# A minibinder against a bacterial YCII-related domain

The starting design is a 93-residue minibinder that lays its strands and loops against a bacterial YCII-related domain-containing protein.

Target: MYILLLTYTAPLEAVDAELEAHKVWVGEHFATGAFVLAGRRVPRSGGFILATGLAREALDRIIAADPFVTAGVAVYDVYEVAPTKAADALKGLLPAD

Starting design: SFAEAFKEKFGAELKPAKESAKKDYSIFQFEADESLGINLDEVEAFLVEEVKKETGSDAEAKAELKQLSNNLYRFIIEHDGKKYYFALRIRKN

The binder's Tyr25, Ile27, Leu68, Leu72, Tyr85 and Ala87 cover the target's strand and loop from Thr7 to Ala14. Binder Ser69 and Arg89 make polar contacts with target Asp77, while binder Lys18 forms a salt bridge with target Glu18.

All structures and binding outcomes here are computational estimates, and none has been measured. Each variant is compared with its parent sequence, the best design up to that point.

## Gln29Ser and Leu72Gly

Predicted binding after Gln29Ser and Leu72Gly is better than that of the parent sequence. Binder Gln29 rested on target Gly72, and binder Leu72 on Thr7, Thr9 and Val75; their smaller replacements only graze the target. Binder Asn71 gains hydrogen bonds to target Asp77, and binder Ile27 moves from Ala10 to Gly72. Removing bulk may let the binder settle against the Asp77 strand. Both substitutions are carried forward.

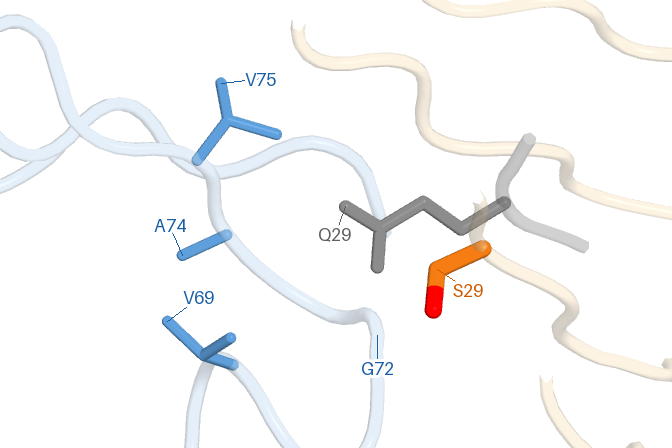
Gln29Ser near target Val69, Gly72, Ala74 and Val75, with the old side chain gray, the new one orange and target residues blue. Dashes in these pictures mark polar contacts in a single prediction; the discussion ignores those that don't recur across predictions.

## Leu68Tyr and Ser69His

Versus the parent sequence, the Leu68Tyr/Ser69His variant is predicted to be a far weaker binder. In the parent, these loop residues pack against target Thr9 and hydrogen-bond to Asp77, respectively. The variant has no reliable docked position, perhaps because two rings crowd this loop.

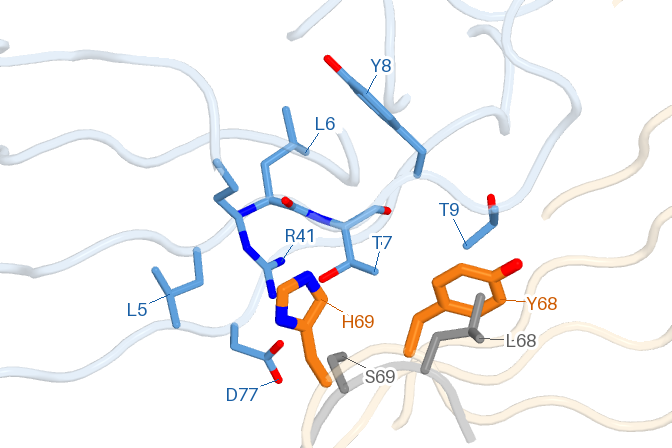
Ser69His and Leu68Tyr, overlaid on the parent's pose, near target Thr7, Thr9 and Asp77.

## Asn70Tyr and Tyr85Ile

Together, Asn70Tyr and Tyr85Ile strongly destabilize the modelled complex. Binder Asn70 only brushed target Asp77 and Tyr79, whereas binder Tyr85 lay against Pro11. Aromatic rings stack well on proline, so losing one may matter, but no trustworthy pose emerges to show it.

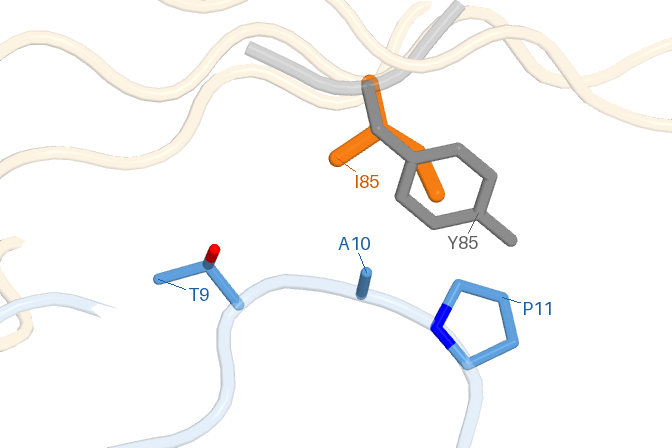
Tyr85Ile beside target Thr9, Ala10 and Pro11.

## Ile27Trp and Asn70Phe

The model suggests that Ile27Trp with Asn70Phe leaves affinity much lower than before. Binder Ile27 sat on target Gly72, where tryptophan may be too large, and binder position 70 again receives a ring. The placement of this variant is uncertain.

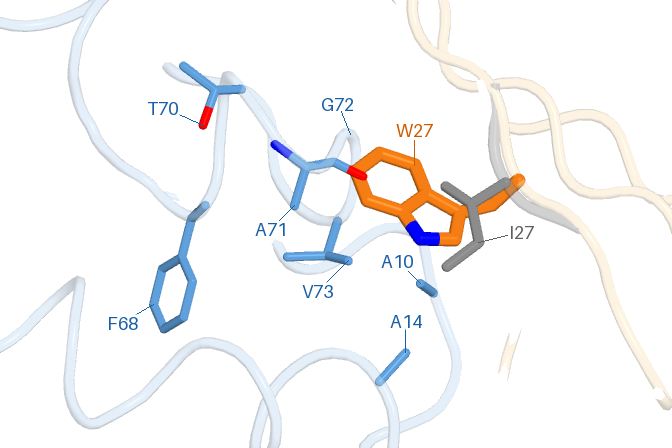
Ile27Trp, overlaid on the parent's pose, near target Ala71, Gly72 and Val73.

## Lys18Met and Ser69Thr

Incorporating Lys18Met and Ser69Thr is expected to reduce affinity sharply. Methionine cannot keep the binder's salt bridge to target Glu18. Threonine retains the hydroxyl with which binder Ser69 reached Asp77, but its extra methyl may fit poorly. Without a dependable pose, the cause stays open.

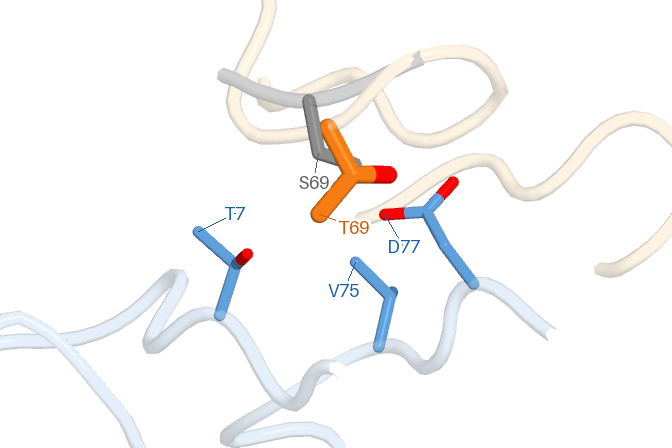
Ser69Thr, overlaid on the parent's pose, beside target Thr7, Val75 and Asp77.

## Ile27Thr and Asn71Gln

Computed binding after Ile27Thr and Asn71Gln is better than that of the parent sequence. Binder Thr27 keeps isoleucine's contact with target Gly72 and adds a hydrogen bond to the Ala71 backbone. Binder Gln71 keeps the backbone hydrogen bond to target Asp77, trades the other for packing, and reaches the Val78 backbone.

Binder Ser29 and Asn70 also gain hydrogen bonds, to target Val69 and Asp77, and Asn70 now leans on Tyr79. Satisfying exposed backbone groups plausibly explains the gain. Both substitutions join the parent sequence.

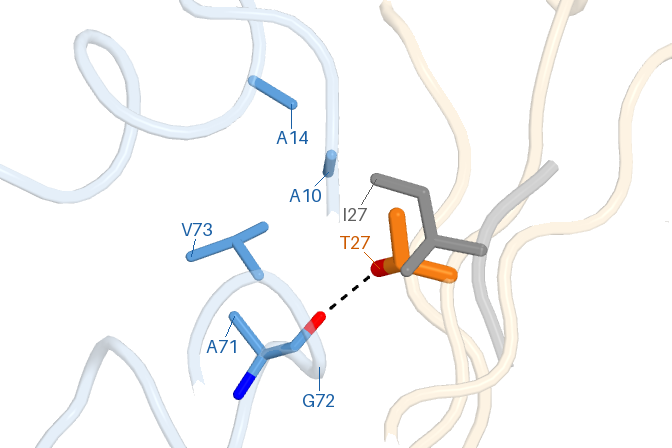
Ile27Thr beside target Ala71, Gly72 and Val73.

## Ala17Leu, Lys18Gly and Ser69Lys

The Ala17Leu/Lys18Gly/Ser69Lys variant is probably a much weaker binder than its parent. The binder shifts, giving up its salt bridge to target Glu18 and the hydrogen bond from Ser69 to Asp77. Its Leu17 and Gly18 skim the target around Val69, and its Lys69 hardly reaches Arg41. New hydrogen bonds from binder Glu19 and Ser20 to target Thr70 and Ala71 apparently cannot compensate, and binder Ser29 and Asn70 lose theirs.

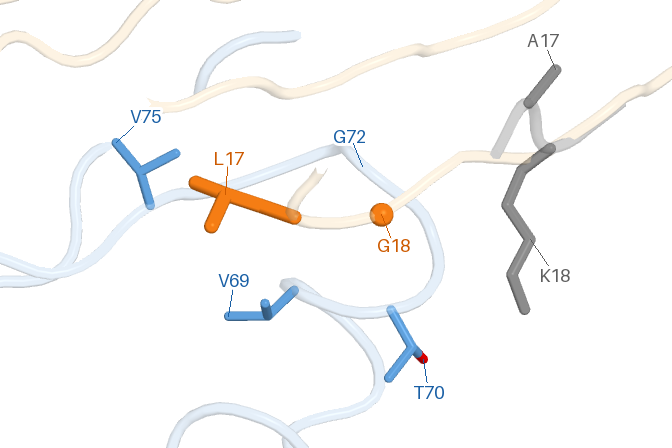
Lys18Gly and Ala17Leu near target Val69, Thr70 and Gly72, with the old binder overlaid on the new pose.

## Tyr85Ser and Lys92Leu

Tyr85Ser with Lys92Leu is predicted to destabilize the complex severely. Binder Ser85 gives up the packing on target Pro11 and only grazes Thr9, while binder position 92 keeps its backbone hydrogen bond to Arg56. The missing ring is therefore the likelier cause.

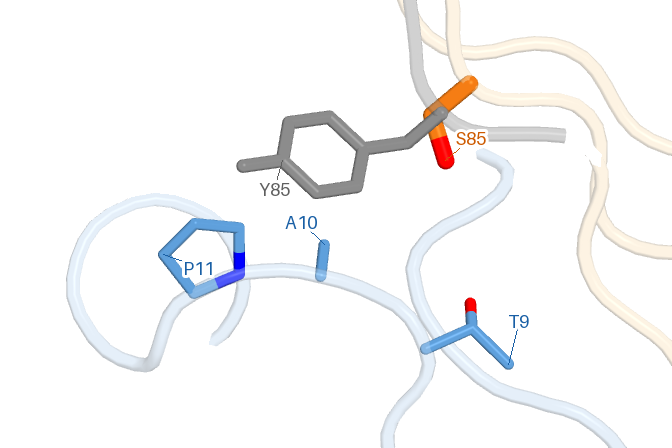
Tyr85Ser beside target Thr9, Ala10 and Pro11.

## Lys18Arg, Leu68Met and Arg89Ile

The model puts affinity far lower after Lys18Arg, Leu68Met and Arg89Ile. Binder Arg18 preserves lysine's contacts, and binder Met68 adds target Thr7 to Thr9. In the parent, binder Arg89 lies along target Val75 and Tyr76, hydrogen-bonds to the Tyr76 backbone and pairs with Asp60, despite the nearby positive Arg56. Isoleucine keeps only Val75. That loss probably dominates, even though binder Arg91 picks up Asp60.

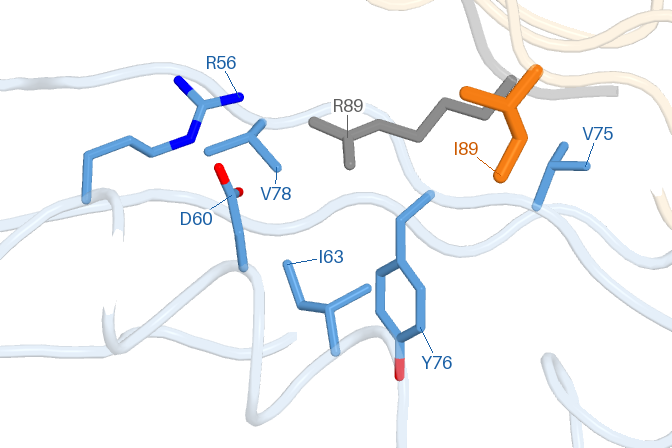
Arg89Ile near target Arg56, Asp60, Val75 and Tyr76.

## Gln71Lys and Arg89Tyr

Incorporating Gln71Lys and Arg89Tyr is expected to reduce affinity greatly. Binder Lys71 retains the backbone hydrogen bond to target Asp77 but loses the one to Val78. Binder Tyr89 rests on target Tyr76 without arginine's salt bridge or hydrogen bond. Either polar loss could be responsible.

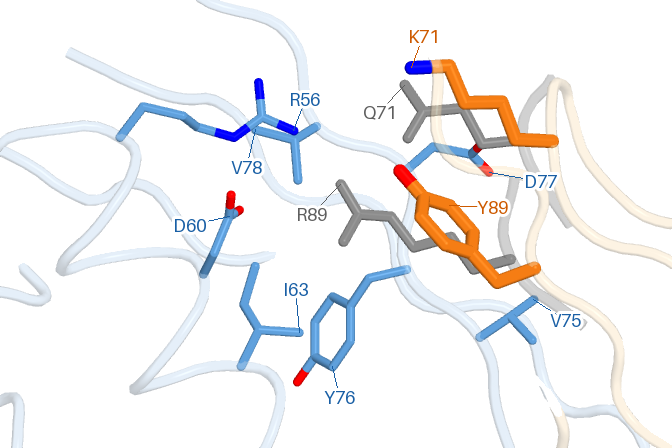
Arg89Tyr and Gln71Lys near target Asp60, Tyr76, Asp77 and Val78.

## Lys18Gly, Ser20Asn and Ser69Lys

Predicted binding after Lys18Gly, Ser20Asn and Ser69Lys is far worse than that of the parent sequence, and no convincing pose is found. Binder Ser20 had no steady contact to lose, but the other two substitutions again remove the partners of target Glu18 and Asp77.

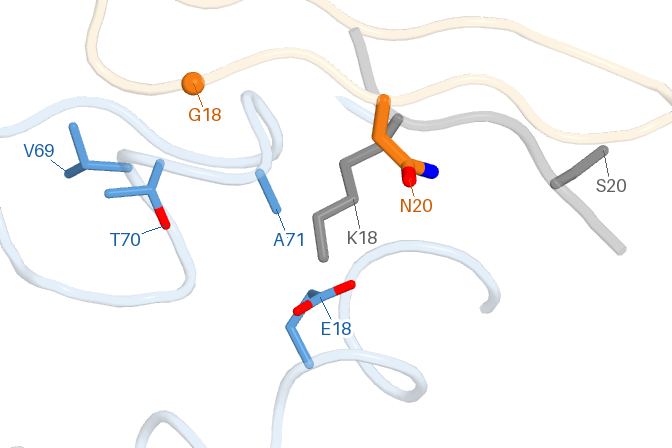
Lys18Gly and Ser20Asn, overlaid on the parent's pose, near target Glu18, Thr70 and Ala71.

## Lys18Tyr and Tyr25Asn

Versus its parent, the Lys18Tyr/Tyr25Asn variant is computed to be a far weaker binder, with no secure placement. Binder Tyr25 packed on target Ala14 and hydrogen-bonded to its backbone, which the shorter asparagine may not reach. A ring replacing binder Lys18, which touched Glu18 and Ala71, could also crowd the target's helix.

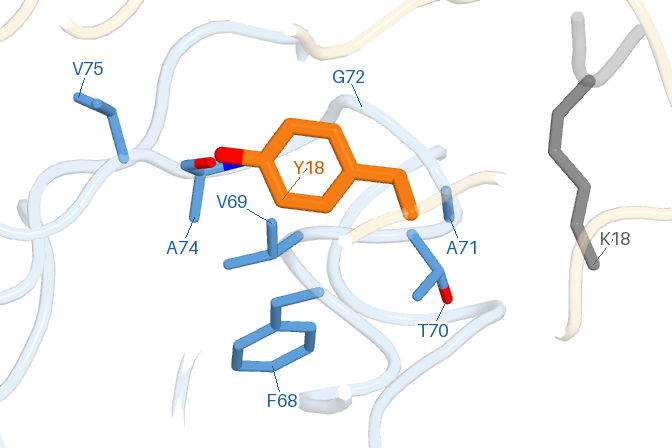
Lys18Tyr, overlaid on the parent's pose, near target Val69, Thr70 and Ala71.

## Leu68Pro and Tyr85Phe

Leu68Pro with Tyr85Phe greatly destabilizes the predicted complex, leaving the pose unresolved. Proline may distort the binder loop that meets target Thr9. Phenylalanine keeps the ring that faced target Pro11, and the parent's contacts suggest no reason why the hydroxyl should matter.

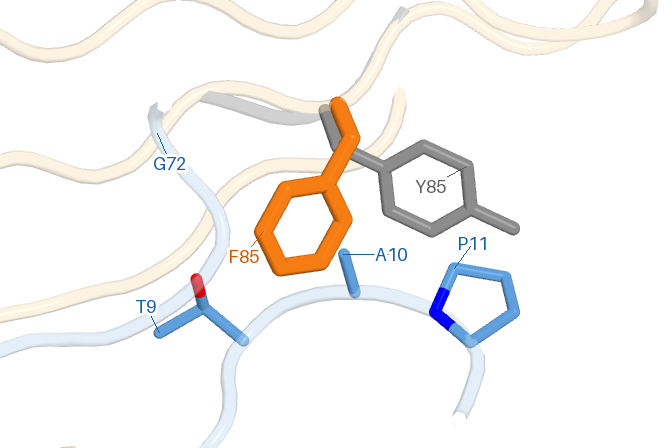
Tyr85Phe, overlaid on the parent's pose, near target Thr9, Ala10 and Pro11.

## Phe28Gln and Arg89Lys

The model suggests that Phe28Gln and Arg89Lys leave affinity much lower, and it cannot place the binder reliably. Binder Phe28 scarcely met target Gly72, so its role may be structural. Lysine keeps the charge of binder Arg89 but may be unable to bridge target Asp60 and the Tyr76 backbone.

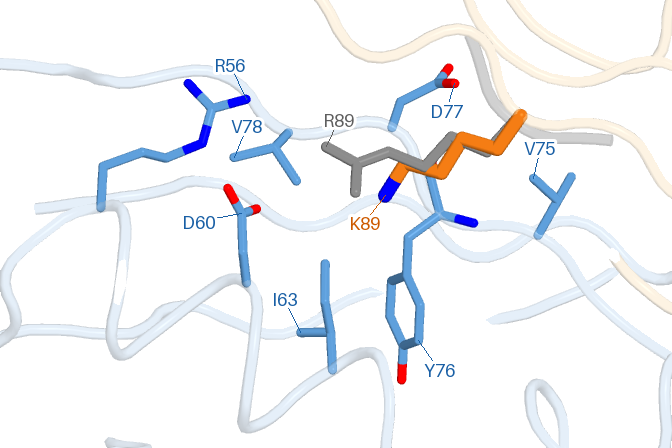
Arg89Lys, overlaid on the parent's pose, near target Asp60, Val75 and Tyr76.

## Ala17Leu, Lys18Gly and Asp41Glu

Incorporating Ala17Leu, Lys18Gly and Asp41Glu is predicted to boost affinity. Binder Leu17 packs against target Val69, where alanine had no steady contact. Binder Gly18 surrenders the Glu18 salt bridge but may let the strand approach: binder Glu19 forms a backbone-to-backbone hydrogen bond with target Thr70, and binder Ser20 settles on Ala71. Binder position 41, in a helix, has no lasting target contact before or after.

The same two strand substitutions fared badly alongside Ser69Lys, which points to that change as the earlier liability, although Asp41Glu also differs. All three substitutions are carried forward.

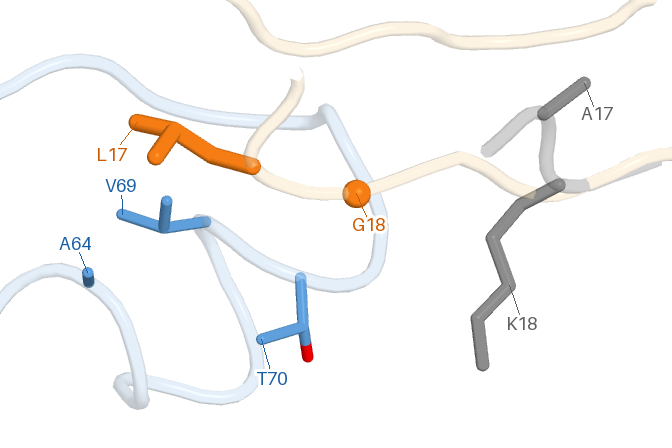
Lys18Gly and Ala17Leu near target Ala64, Val69 and Thr70, with the old binder overlaid on the new pose.

## Leu68Ala, Tyr85Phe and Leu88Arg

Modelled binding after Leu68Ala, Tyr85Phe and Leu88Arg is far worse than that of the parent sequence. Alanine removes most of the side chain that covered target Thr7 and Thr9, while phenylalanine retains a ring for Pro11. Binder Leu88 only brushed target Val75, and a charge there might disturb the fold. No credible pose distinguishes these possibilities.

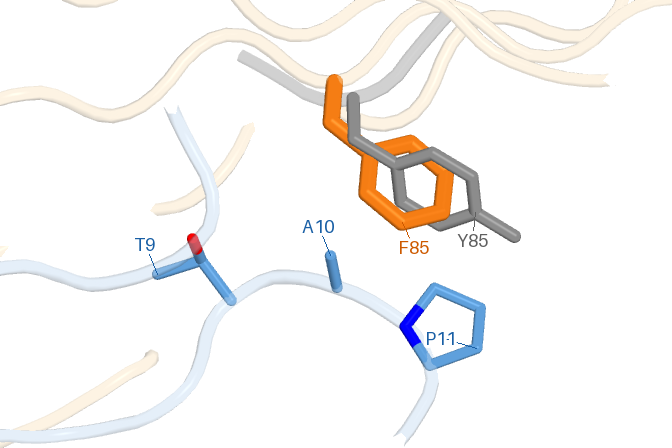
Tyr85Phe, overlaid on the parent's pose, beside target Thr9, Ala10 and Pro11.

## What the target wants from a binder

The best design combines Ala17Leu, Lys18Gly, Ile27Thr, Gln29Ser, Asp41Glu, Asn71Gln and Leu72Gly. It is predicted to bind far better than the starting design, with a confidently modelled interface.

Final design: SFAEAFKEKFGAELKPLGESAKKDYSTFSFEADESLGINLEEVEAFLVEEVKKETGSDAEAKAELKQLSNQGYRFIIEHDGKKYYFALRIRKN

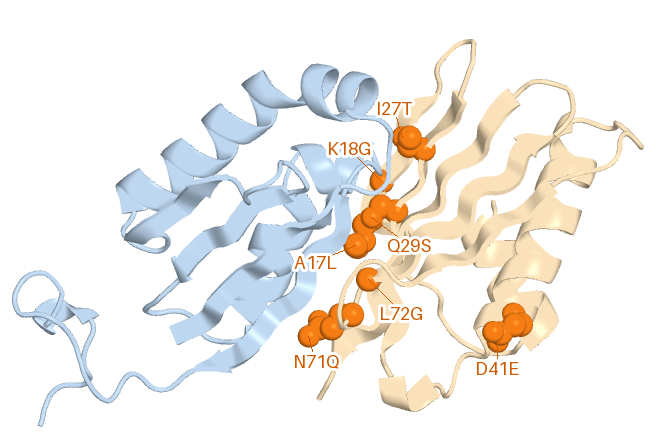
The final complex, with the target pale blue, the binder pale orange and side chains that differ from the start as orange spheres.

Because substitutions came in groups, individual preferences are inferences. Along the target's Val75–Val78 strand, the predictions favor precise polar partners: binder Ser69, Asn70 and Gln71 around Asp77, and binder Arg89 spanning Asp60 and the Tyr76 backbone. On the target's Thr7–Ala14 stretch, they favor packing by binder Leu68, Tyr85 and Tyr25.

Around target Val69–Gly72, they favor a hydrophobic Leu17, a hydrogen-bonding Thr27 and a close backbone approach by the binder. Small residues suit binder positions 18, 29 and 72, and the salt bridge to target Glu18 appears dispensable. The predictions argue against enlarging binder Ser69, placing rings at binder positions 27 or 70, or replacing binder Leu68, Tyr85 or Arg89, since every variant containing such a change fared much worse.